Biochemist: Let's start with the two chains. The target is a YheE family protein from Bacillaceae, possibly just one domain of it, and the binder is a nanobody.
Target sequence: MISHFTYERLFSNSEIPGWKINFFYKQRPYSGIYHSNGRIEWLLEAPDLENAANIESYIHELMLYHVYE
Starting nanobody: EVQLVESGGGLVQPGGSLRLSCAASGRTFSFVLMGWFRQAPGQEREFVALIIRGGSWTDYSDSAKGRFTISRDNAKNTVYLQMNSLKPEDTGVYFCAAMELFPTDGDYWGQGTQVTVSS

Modelled complex:
């Protein structure tokens, strides 16, 4: 389960495309850059392969809901 | 304590080149993005270039593309901005900035280095 999801503009600058996202999964912190095309560049370890597709899909839904409605 | 110190600014003729450096010190392990911004008198600070900690992703403003290159030297904790084909419109104070991994007290900024492009 993903918890404590946050998102913010890069350098608080709306002209730079993309968002810095942060969350917890299985009590581990994750951080990444969510690009406008939906790609995620992980800034720490990427989620394990076992769960990566599900996590990325859920993050995409969260970003669509919060940012791109 | 975290510090970002810019250097390499100066006076240069149009068409010239400069290489800016930003030396990072302190708790730099938490920095995930570093970048360059600039501000001309009477104008808002504008984005120039950014680089991810690993160096594999960079981005540039439209005005910087093709003329400026951001790069990183991990051994020196230093980020560079190579500026070529300089124009008078590039005149301004250039700031180094760093964004932390986790949400904290905002971003870190250097004090800036003056770049003047004039005949």
How does the starting design sit, and how far can we trust the picture?

Structural biologist: Every structure and every binding outcome here comes from computation; none of it has been measured at the bench. Binder residues are numbered straight along the chain, not by an antibody scheme. In the model, the nanobody covers a largely greasy patch. Its Leu33, Phe37, Ala97, Met99 and Asp107 gather around the target's Phe11, while Phe37, Phe47 and Leu50 meet the target's Ile16. In CDR2, Trp57 lies against the target's Ile33, His35 and Glu41. In CDR3, the backbone of Glu100 and Leu101 hydrogen-bonds to the target's Lys20, Leu101 also rests on Leu44, and Phe102 sits on Pro29.

Biochemist: Trial 1 is the triple mutation L33R/W57L/D107H. I'm worried it might wreck binding. Should I be?

Structural biologist: Yes, binding is predicted to worsen by a wide margin, so the starting design stays the parent. Before the change, Leu33 and Asp107 contact the target's Phe11, and Trp57 covers Ile33, His35 and Glu41. Afterwards the model finds no dependable placement, so there are no new contacts to read. One likely problem is a charged arginine in the greasy surroundings of Phe11, but the three mutations come together and can't be separated.

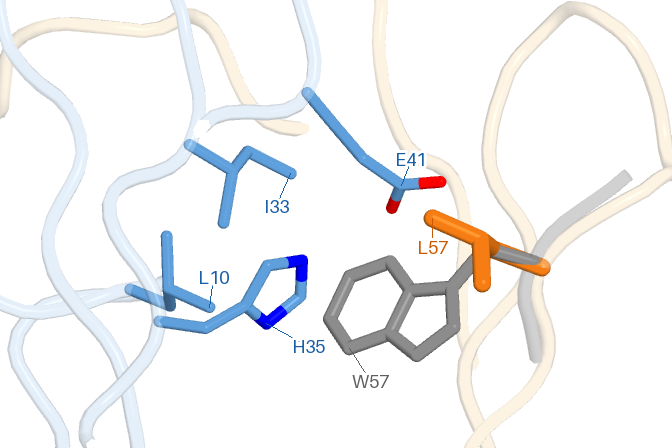
W57L from trial 1, laid onto the earlier design's pose, with the old side chain in gray, the new one in orange and the target's Leu10, Ile33, His35 and Glu41 in blue. The close-ups each come from a single predicted structure, whose polar contacts are dashed; the text goes by what most predictions agree on, which may be fewer bonds.

Biochemist: Trial 2 is W57Y alone. Claim: this variant is a better binder than the parent. Agree or disagree?

Structural biologist: Disagree; the predictions put it about equal, and the parent is unchanged. Tyr57 still lies against the target's Ile33, His35 and Glu41, and it adds a hydrogen bond to His35. Elsewhere, the binder's Leu50 loses its contact with Ile16. Tyrosine is smaller than tryptophan but still aromatic, which probably explains why it can fill the same role.

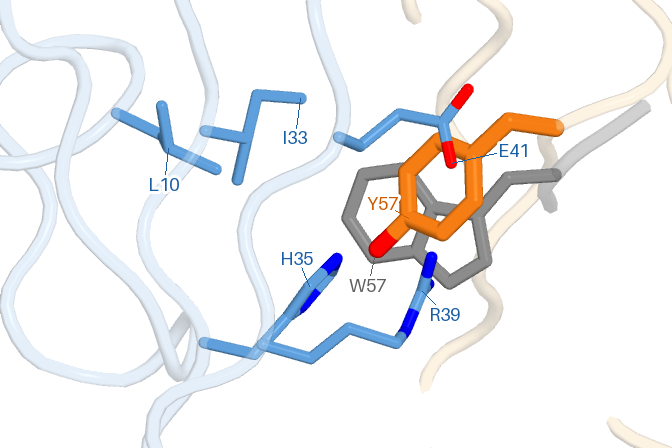
W57Y, with the target's Leu10, Ile33, His35, Arg39 and Glu41.

Biochemist: Trial 3 is S56T, next door in CDR2. Tighter, looser or the same?

Structural biologist: The same, as far as the model can tell, so it isn't carried forward. Ser56 only grazes the target's Glu41, and Thr56 does likewise. The mutation adds one methyl group and keeps the hydroxyl, so a small effect is unsurprising at such a light contact.

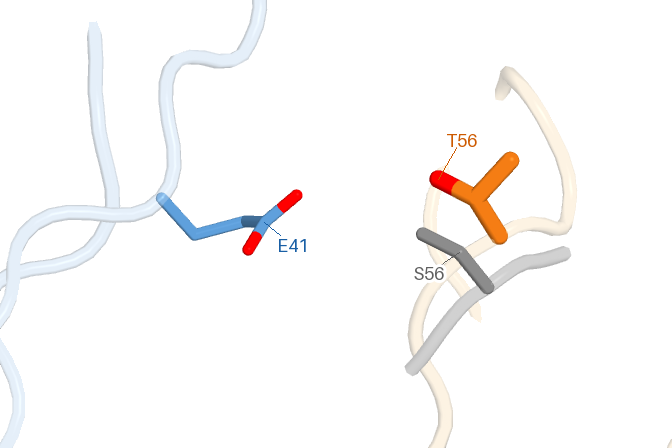
S56T, with the target's Glu41.

Biochemist: Trial 4 combines F31V in CDR1 with E100L and F102Y in CDR3. How is binding affected?

Structural biologist: Positively, according to the predictions, and all three mutations go into the new parent. Residue 31 has no steady target contact before or after. Residue 100 keeps its backbone hydrogen bond to the target's Lys20, whichever side chain it carries. Phe102 gives up Pro29, and Tyr102 lightly touches Lys20 and Asn22 instead. Elsewhere, Ser56 gains a hydrogen bond to Glu41 and Trp57 reaches Leu10. Tyrosine's hydroxyl may suit the more polar ground near Lys20 and Asn22, but nothing here shows which mutation earns the gain.

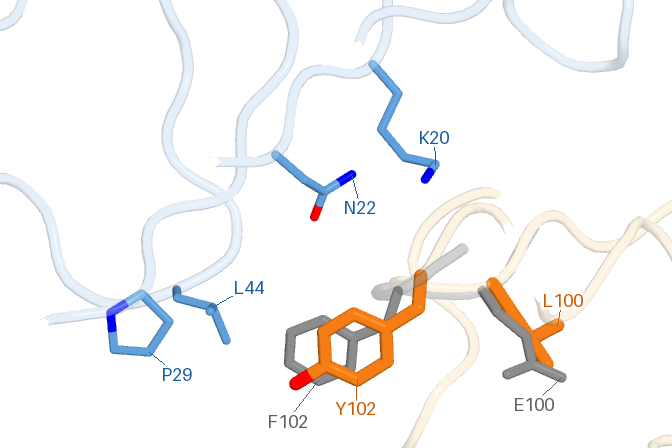
F102Y and E100L, with the target's Lys20, Asn22, Pro29 and Leu44.

Biochemist: Trial 5 puts R53I/A97I/L100Y on that new parent. Does it improve binding to the target?

Structural biologist: No, it is predicted to make binding much worse, and the parent stays put. In the parent, the Arg53 side chain hydrogen-bonds to the backbone of the target's Leu43, Ala97 sits against Phe11, and the backbone of Leu100 bonds to Lys20. With the triple mutation, the model can't settle on a pose. Isoleucine can't replace arginine's hydrogen bond, which may be part of the trouble, but the shares of the three are unknown.

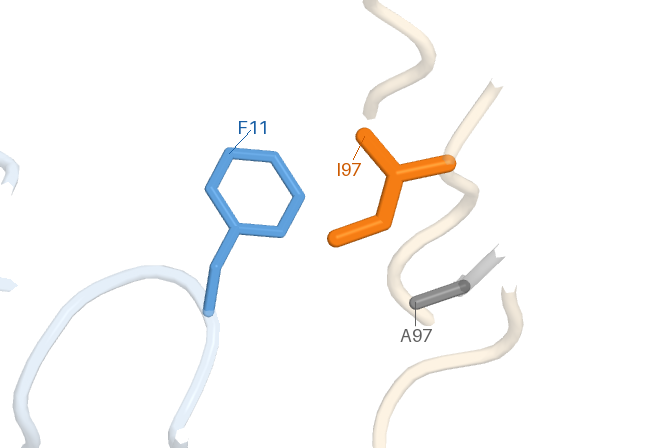
A97I from trial 5, with the target's Phe11.

Biochemist: Trial 6 is A97Y by itself. I'm worried it might wreck binding. Should I be?

Structural biologist: Yes, the computed loss is large, and Ala97 stays in the parent. That alanine is a small side chain resting directly on the target's Phe11. With tyrosine there, the predicted complex loses any reliable arrangement. The likeliest reason is size: a bulky ring has to fit where a single methyl group sat.

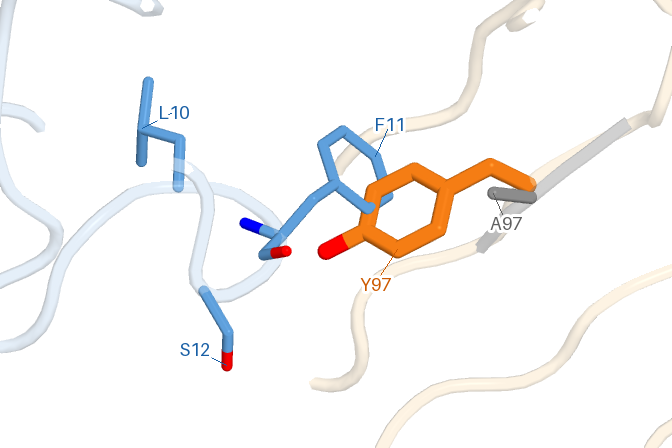
A97Y, laid onto the earlier design's pose, with the target's Leu10, Phe11 and Ser12.

Biochemist: Trial 7 is G35D, at the end of CDR1. Claim: it's a better binder than the parent. Agree or disagree?

Structural biologist: Disagree; it is expected to bind far worse, so Gly35 remains. The glycine has no side chain and only brushes the target's Phe11. Once aspartate replaces it, no trustworthy pose emerges. Aspartate brings both bulk and a negative charge to a tight, greasy spot, and either could plausibly be the cause.

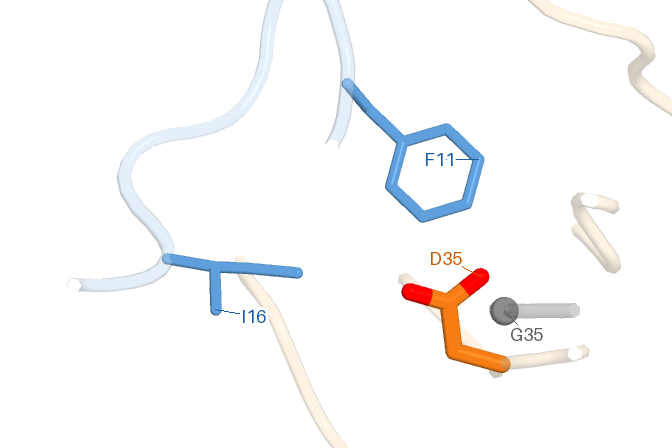
G35D, with the target's Phe11 and Ile16.

Biochemist: Trial 8 is L33I, also in CDR1. Verdict: tighter, looser or the same?

Structural biologist: Tighter, by prediction, and Ile33 joins the parent. Leu33 touches both Leu10 and Phe11 on the target, whereas Ile33 keeps only Phe11. The contact list therefore gets shorter while the predicted binding improves, so contacts alone don't explain the gain. Isoleucine is as greasy as leucine but branches closer to the backbone, and that shape may simply fit better beside Phe11.

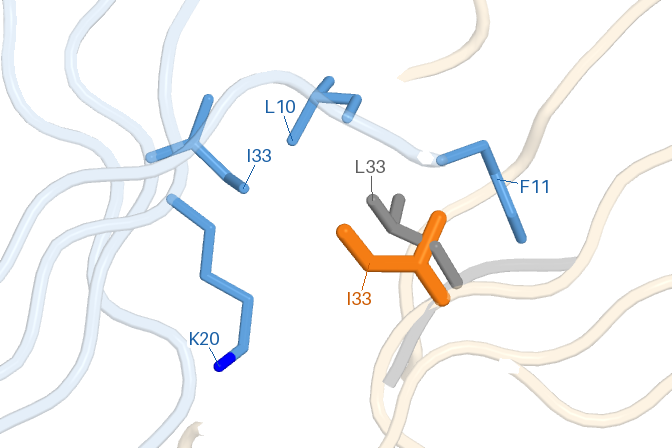
L33I, with the target's Leu10, Phe11, Lys20 and Ile33.

Biochemist: Trial 9 is D59I, at the edge of CDR2. How is binding affected?

Structural biologist: Negatively, the model says, so Asp59 is kept. The aspartate lightly touches the target's Ile16 and Pro17. Ile59 makes a fuller contact with Pro17, yet the binder's Met99 loses its contact with Glu8. More greasy contact at this edge doesn't pay off, perhaps because the aspartate's negative charge is useful there.

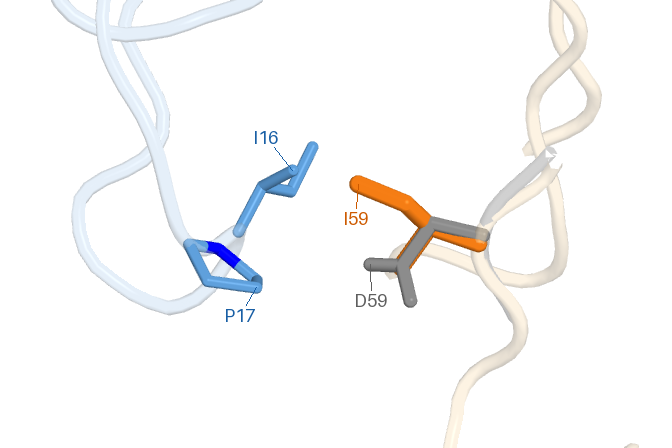
D59I, with the target's Ile16 and Pro17.

Biochemist: Trial 10 returns to W57Y, now on a parent that carries F31V, L33I, E100L and F102Y. Does it improve binding?

Structural biologist: Yes, this time the predictions favor it, and Tyr57 enters the parent. Trp57 contacts the target's Leu10, Ile33 and His35; Tyr57 gives up Leu10, keeps the other two and gains Glu41. The binder's own Ile33 now also reaches the target's Ile33 and Leu43. On the debit side, Ile52 loses Glu41, and so does Ser56, along with its hydrogen bond. A smaller aromatic ring may leave neighboring side chains more room. The same swap was neutral on the starting design, so its value seems to depend on the surrounding sequence.

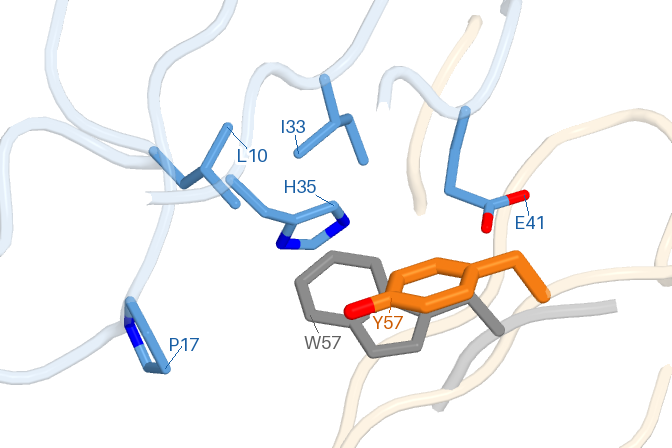
W57Y on the later parent, with the target's Leu10, Pro17, Ile33, His35 and Glu41.

Biochemist: Trial 11 is M99D, in the middle of CDR3. I'm worried it might wreck binding. Should I be?

Structural biologist: Somewhat; binding is predicted to worsen, though not to collapse, and Met99 stays. The methionine covers the target's Leu10, Phe11 and Lys20. Asp99 forms a salt bridge with Lys20 and a hydrogen bond to the backbone of Phe11, but it loses Leu10. Leu50 gains Phe11, while Leu101 loses its backbone hydrogen bond to Lys20. The new polar contacts apparently don't make up for losing methionine's greasy surface.

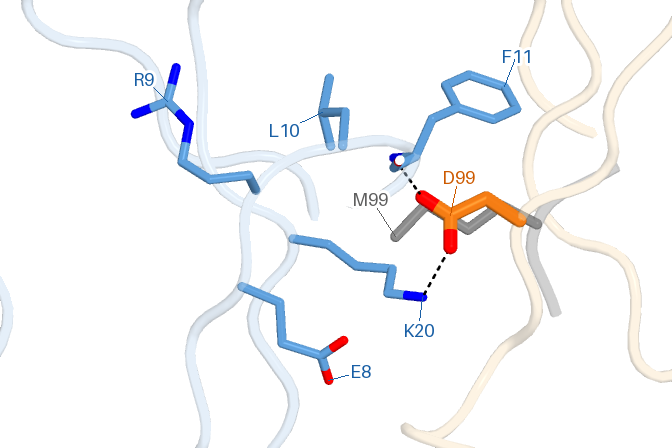
M99D, with the target's Glu8, Arg9, Leu10, Phe11 and Lys20.

Biochemist: Trial 12 is A98V/M99F/L100Q, three CDR3 neighbors at once. Claim: it's a better binder than the parent. Agree or disagree?

Structural biologist: Disagree; the predicted outcome is far worse, and none of the three is kept. In the parent, Ala98 just reaches the target's Phe11, Met99 covers Leu10, Phe11 and Lys20, and the backbone of Leu100 bonds to Lys20. The variant gives no pose firm enough to interpret. Extra bulk at 98 and a rigid ring at 99 may crowd the loop, but the trial can't assign blame.

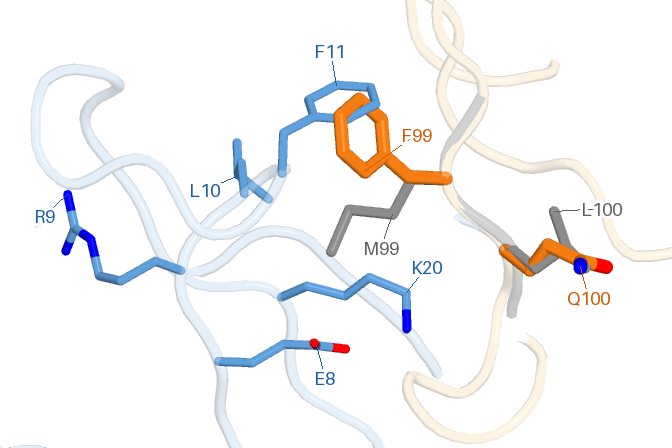
M99F and L100Q from trial 12, laid onto the earlier design's pose, with the target's Glu8, Arg9, Leu10, Phe11 and Lys20.

Biochemist: Trial 13 is D105N, further along CDR3. Tighter, looser or the same?

Structural biologist: Looser, on the model's reading, so Asp105 stays. Neither the aspartate nor the asparagine holds a steady contact with the target, and the one listed change is a gain: the binder's Asp107 now rests on Phe11. The contacts don't explain the loss. The mutation does remove a negative charge, which might matter within the nanobody itself.

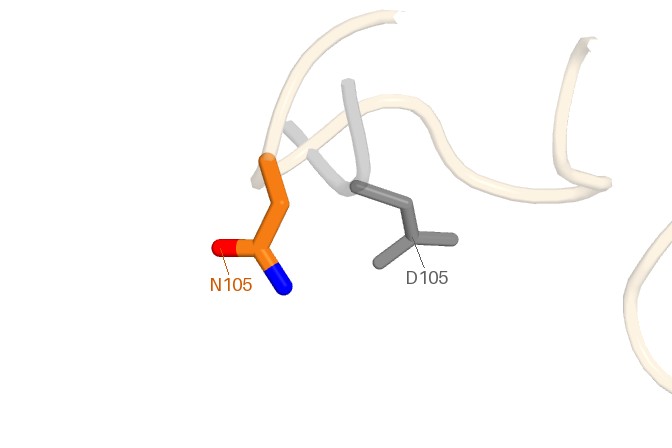
D105N, with no target residue close enough to be drawn.

Biochemist: Trial 14 is V32W, in CDR1. How is binding affected?

Structural biologist: Very negatively, by prediction, and Val32 remains. Trp32 keeps the valine's contact with the target's Leu43 and adds Leu44. Leu101 also picks up Leu43, and Asp107 picks up Phe11. But CDR3 loses ground: Leu101 drops its backbone hydrogen bond to Asn22, Tyr102 leaves Asn22, and Pro103 leaves Glu8. The much larger side chain probably displaces the neighboring loop.

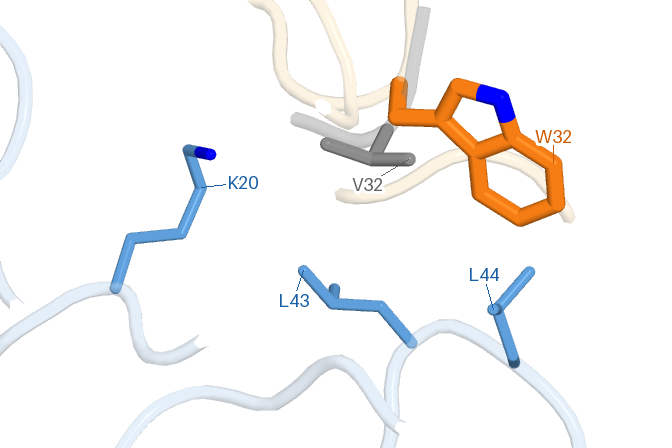
V32W, with the target's Lys20, Leu43 and Leu44.

Biochemist: Trial 15 is F29S, near the start of CDR1. Does it improve binding to the target?

Structural biologist: No, it is computed to be roughly neutral, and the parent is unchanged. Neither Phe29 nor Ser29 has a steady contact with the target. Swapping a large greasy residue for a small polar one matters little here, presumably because the position lies away from the interface.

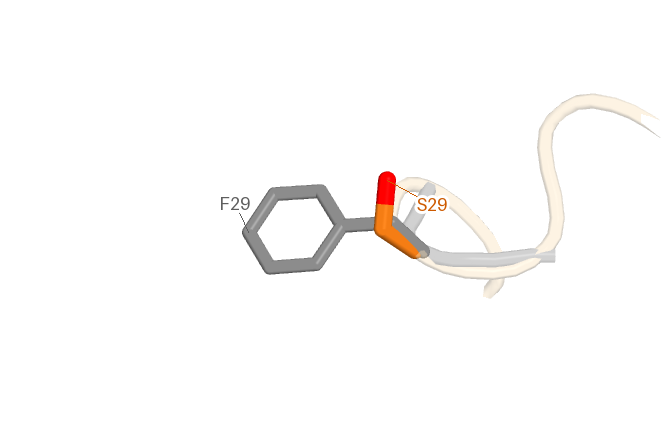
F29S, with no target residue close enough to be drawn.

Biochemist: Trial 16 is L101M, in CDR3. I'm worried it might wreck binding. Should I be?

Structural biologist: No, the predictions leave binding about where it was, and Leu101 stays. Both residues make backbone hydrogen bonds to the target's Lys20 and Asn22, and both side chains rest on Leu44. Methionine is similarly greasy, so it can plausibly stand in for leucine.

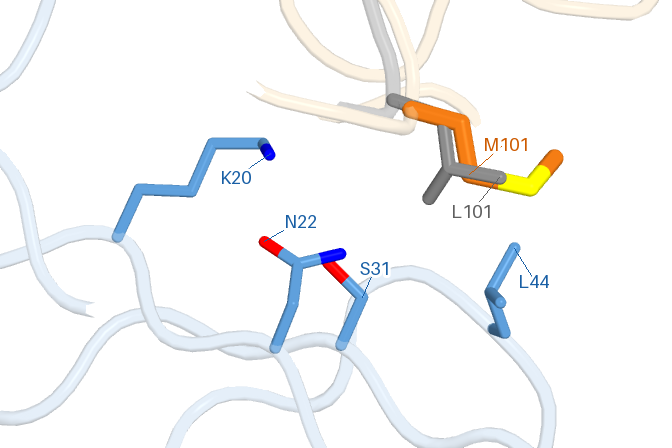
L101M, with the target's Lys20, Asn22, Ser31 and Leu44.

Biochemist: Trial 17 is D59E. Claim: it's a better binder than the parent. Agree or disagree?

Structural biologist: Disagree; it is modelled as about equal, so Asp59 is retained. Asp59 skims the target's Pro17, and the longer Glu59 rests on it more fully. Ile59 also gained that contact but was predicted to bind worse. The difference may be that glutamate keeps the negative charge.

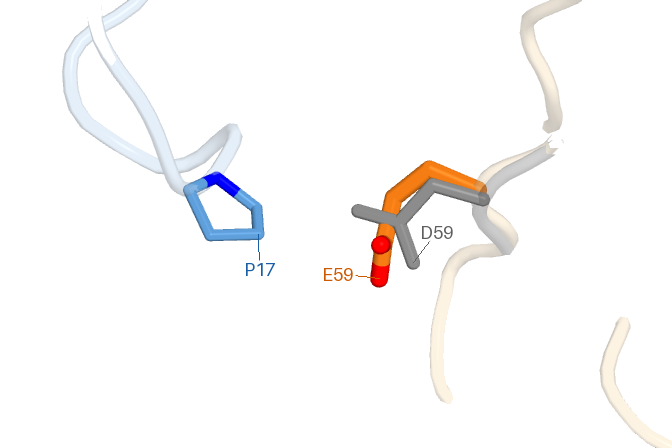
D59E, with the target's Pro17.

Biochemist: Trial 18 is L101I. Tighter, looser or the same?

Structural biologist: The same, in the model's estimate, and the parent holds. Ile101 keeps the backbone hydrogen bonds to Lys20 and Asn22 and the contact with Leu44. Ile52 gains Glu41 and Asp107 gains Phe11, with no predicted benefit. Another greasy side chain of similar size seems to do the same job.

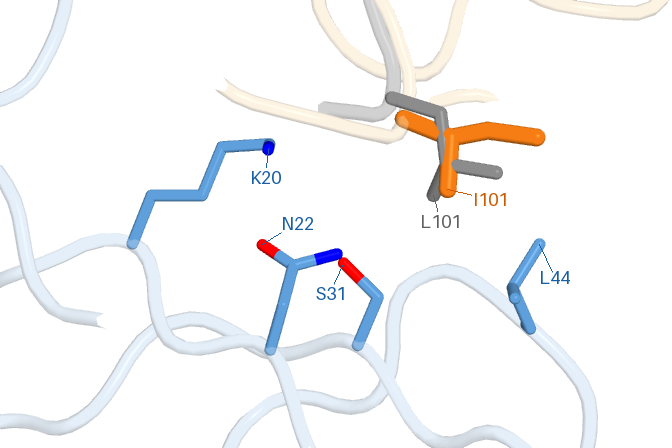
L101I, with the target's Lys20, Asn22, Ser31 and Leu44.

Biochemist: Trial 19 is V32A/M99D/D107E. How is binding affected?

Structural biologist: Negatively, by prediction, so none of the three is adopted. Ala32 still meets the target's Leu43. Asp99 again bridges to Lys20 and hydrogen-bonds to the backbone of Phe11, but loses Leu10. Glu107 rests on Phe11 and hydrogen-bonds to Ser12. Leu50 gains Phe11 and Ile52 gains Glu41. Against that, the binder's Ile33 loses Leu43, Tyr57 loses the target's Ile33, and Leu101 loses its backbone bond to Lys20. M99D alone was already predicted to be harmful, so it probably contributes; the other two can't be judged separately.

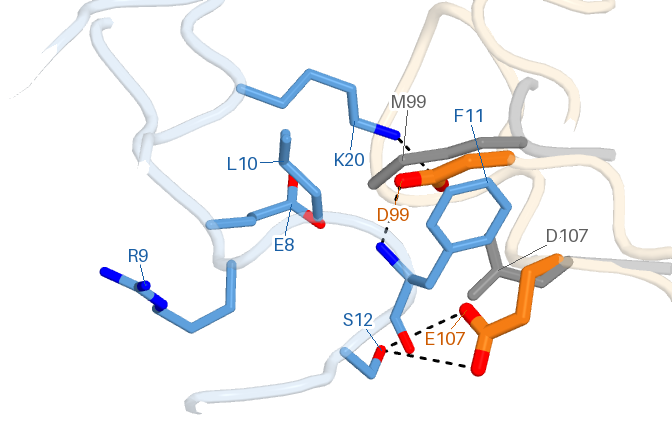
M99D and D107E from trial 19, with the target's Glu8, Arg9, Leu10, Phe11, Ser12 and Lys20.

Biochemist: So which design comes out on top?

Structural biologist: The parent from trial 10, which carries F31V, L33I, W57Y, E100L and F102Y. It is predicted to bind far better than the starting design, and its modelled interface is confident.
Final nanobody: EVQLVESGGGLVQPGGSLRLSCAASGRTFSVVIMGWFRQAPGQEREFVALIIRGGSYTDYSDSAKGRFTISRDNAKNTVYLQMNSLKPEDTGVYFCAAMLLYPTDGDYWGQGTQVTVSS

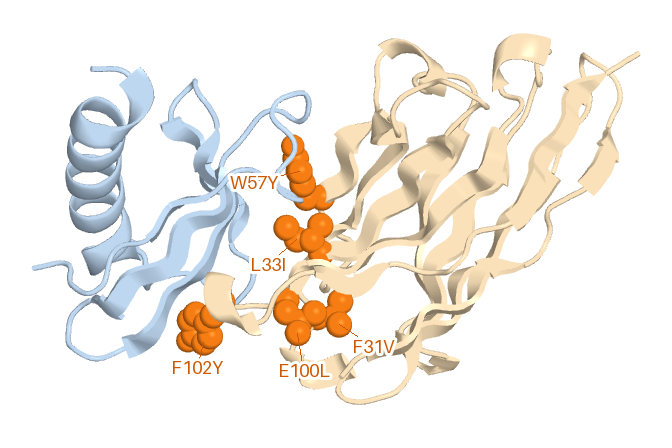
The whole final complex, with the target in pale blue, the binder in pale orange and the side chains that differ from the start as orange spheres.

Biochemist: What does this target want from a binder?

Structural biologist: Above all, the predictions favor a close, greasy fit around the target's Phe11. Position 33 suits isoleucine better than leucine, and position 99 suits methionine better than aspartate, even though aspartate gains a salt bridge. Position 97 needs to be small, since tyrosine fails there alone, and position 35 does best as glycine. At 32, valine's modest size works and tryptophan's bulk doesn't.

In CDR2, an aromatic residue at 57 covers the target's Ile33 and His35. Tyrosine is at least as good as tryptophan there, and better in the later parent. Position 59 appears to want an acid, with aspartate and glutamate equivalent and isoleucine worse.

In CDR3, the backbone at 100 and 101 bonds to Lys20, with 101 also reaching Asn22. Leucine, methionine and isoleucine all serve at 101, given its contact with Leu44. Leucine at 100 and tyrosine at 102 belong to a favorable trio with valine at 31, but their separate worth is unknown.

The things to avoid are bulk or charge pushed in beside Phe11, and changes to Asp105, even though its role is unexplained. Counting contacts is also a poor guide: several variants gain some and are still predicted to bind no better, or worse.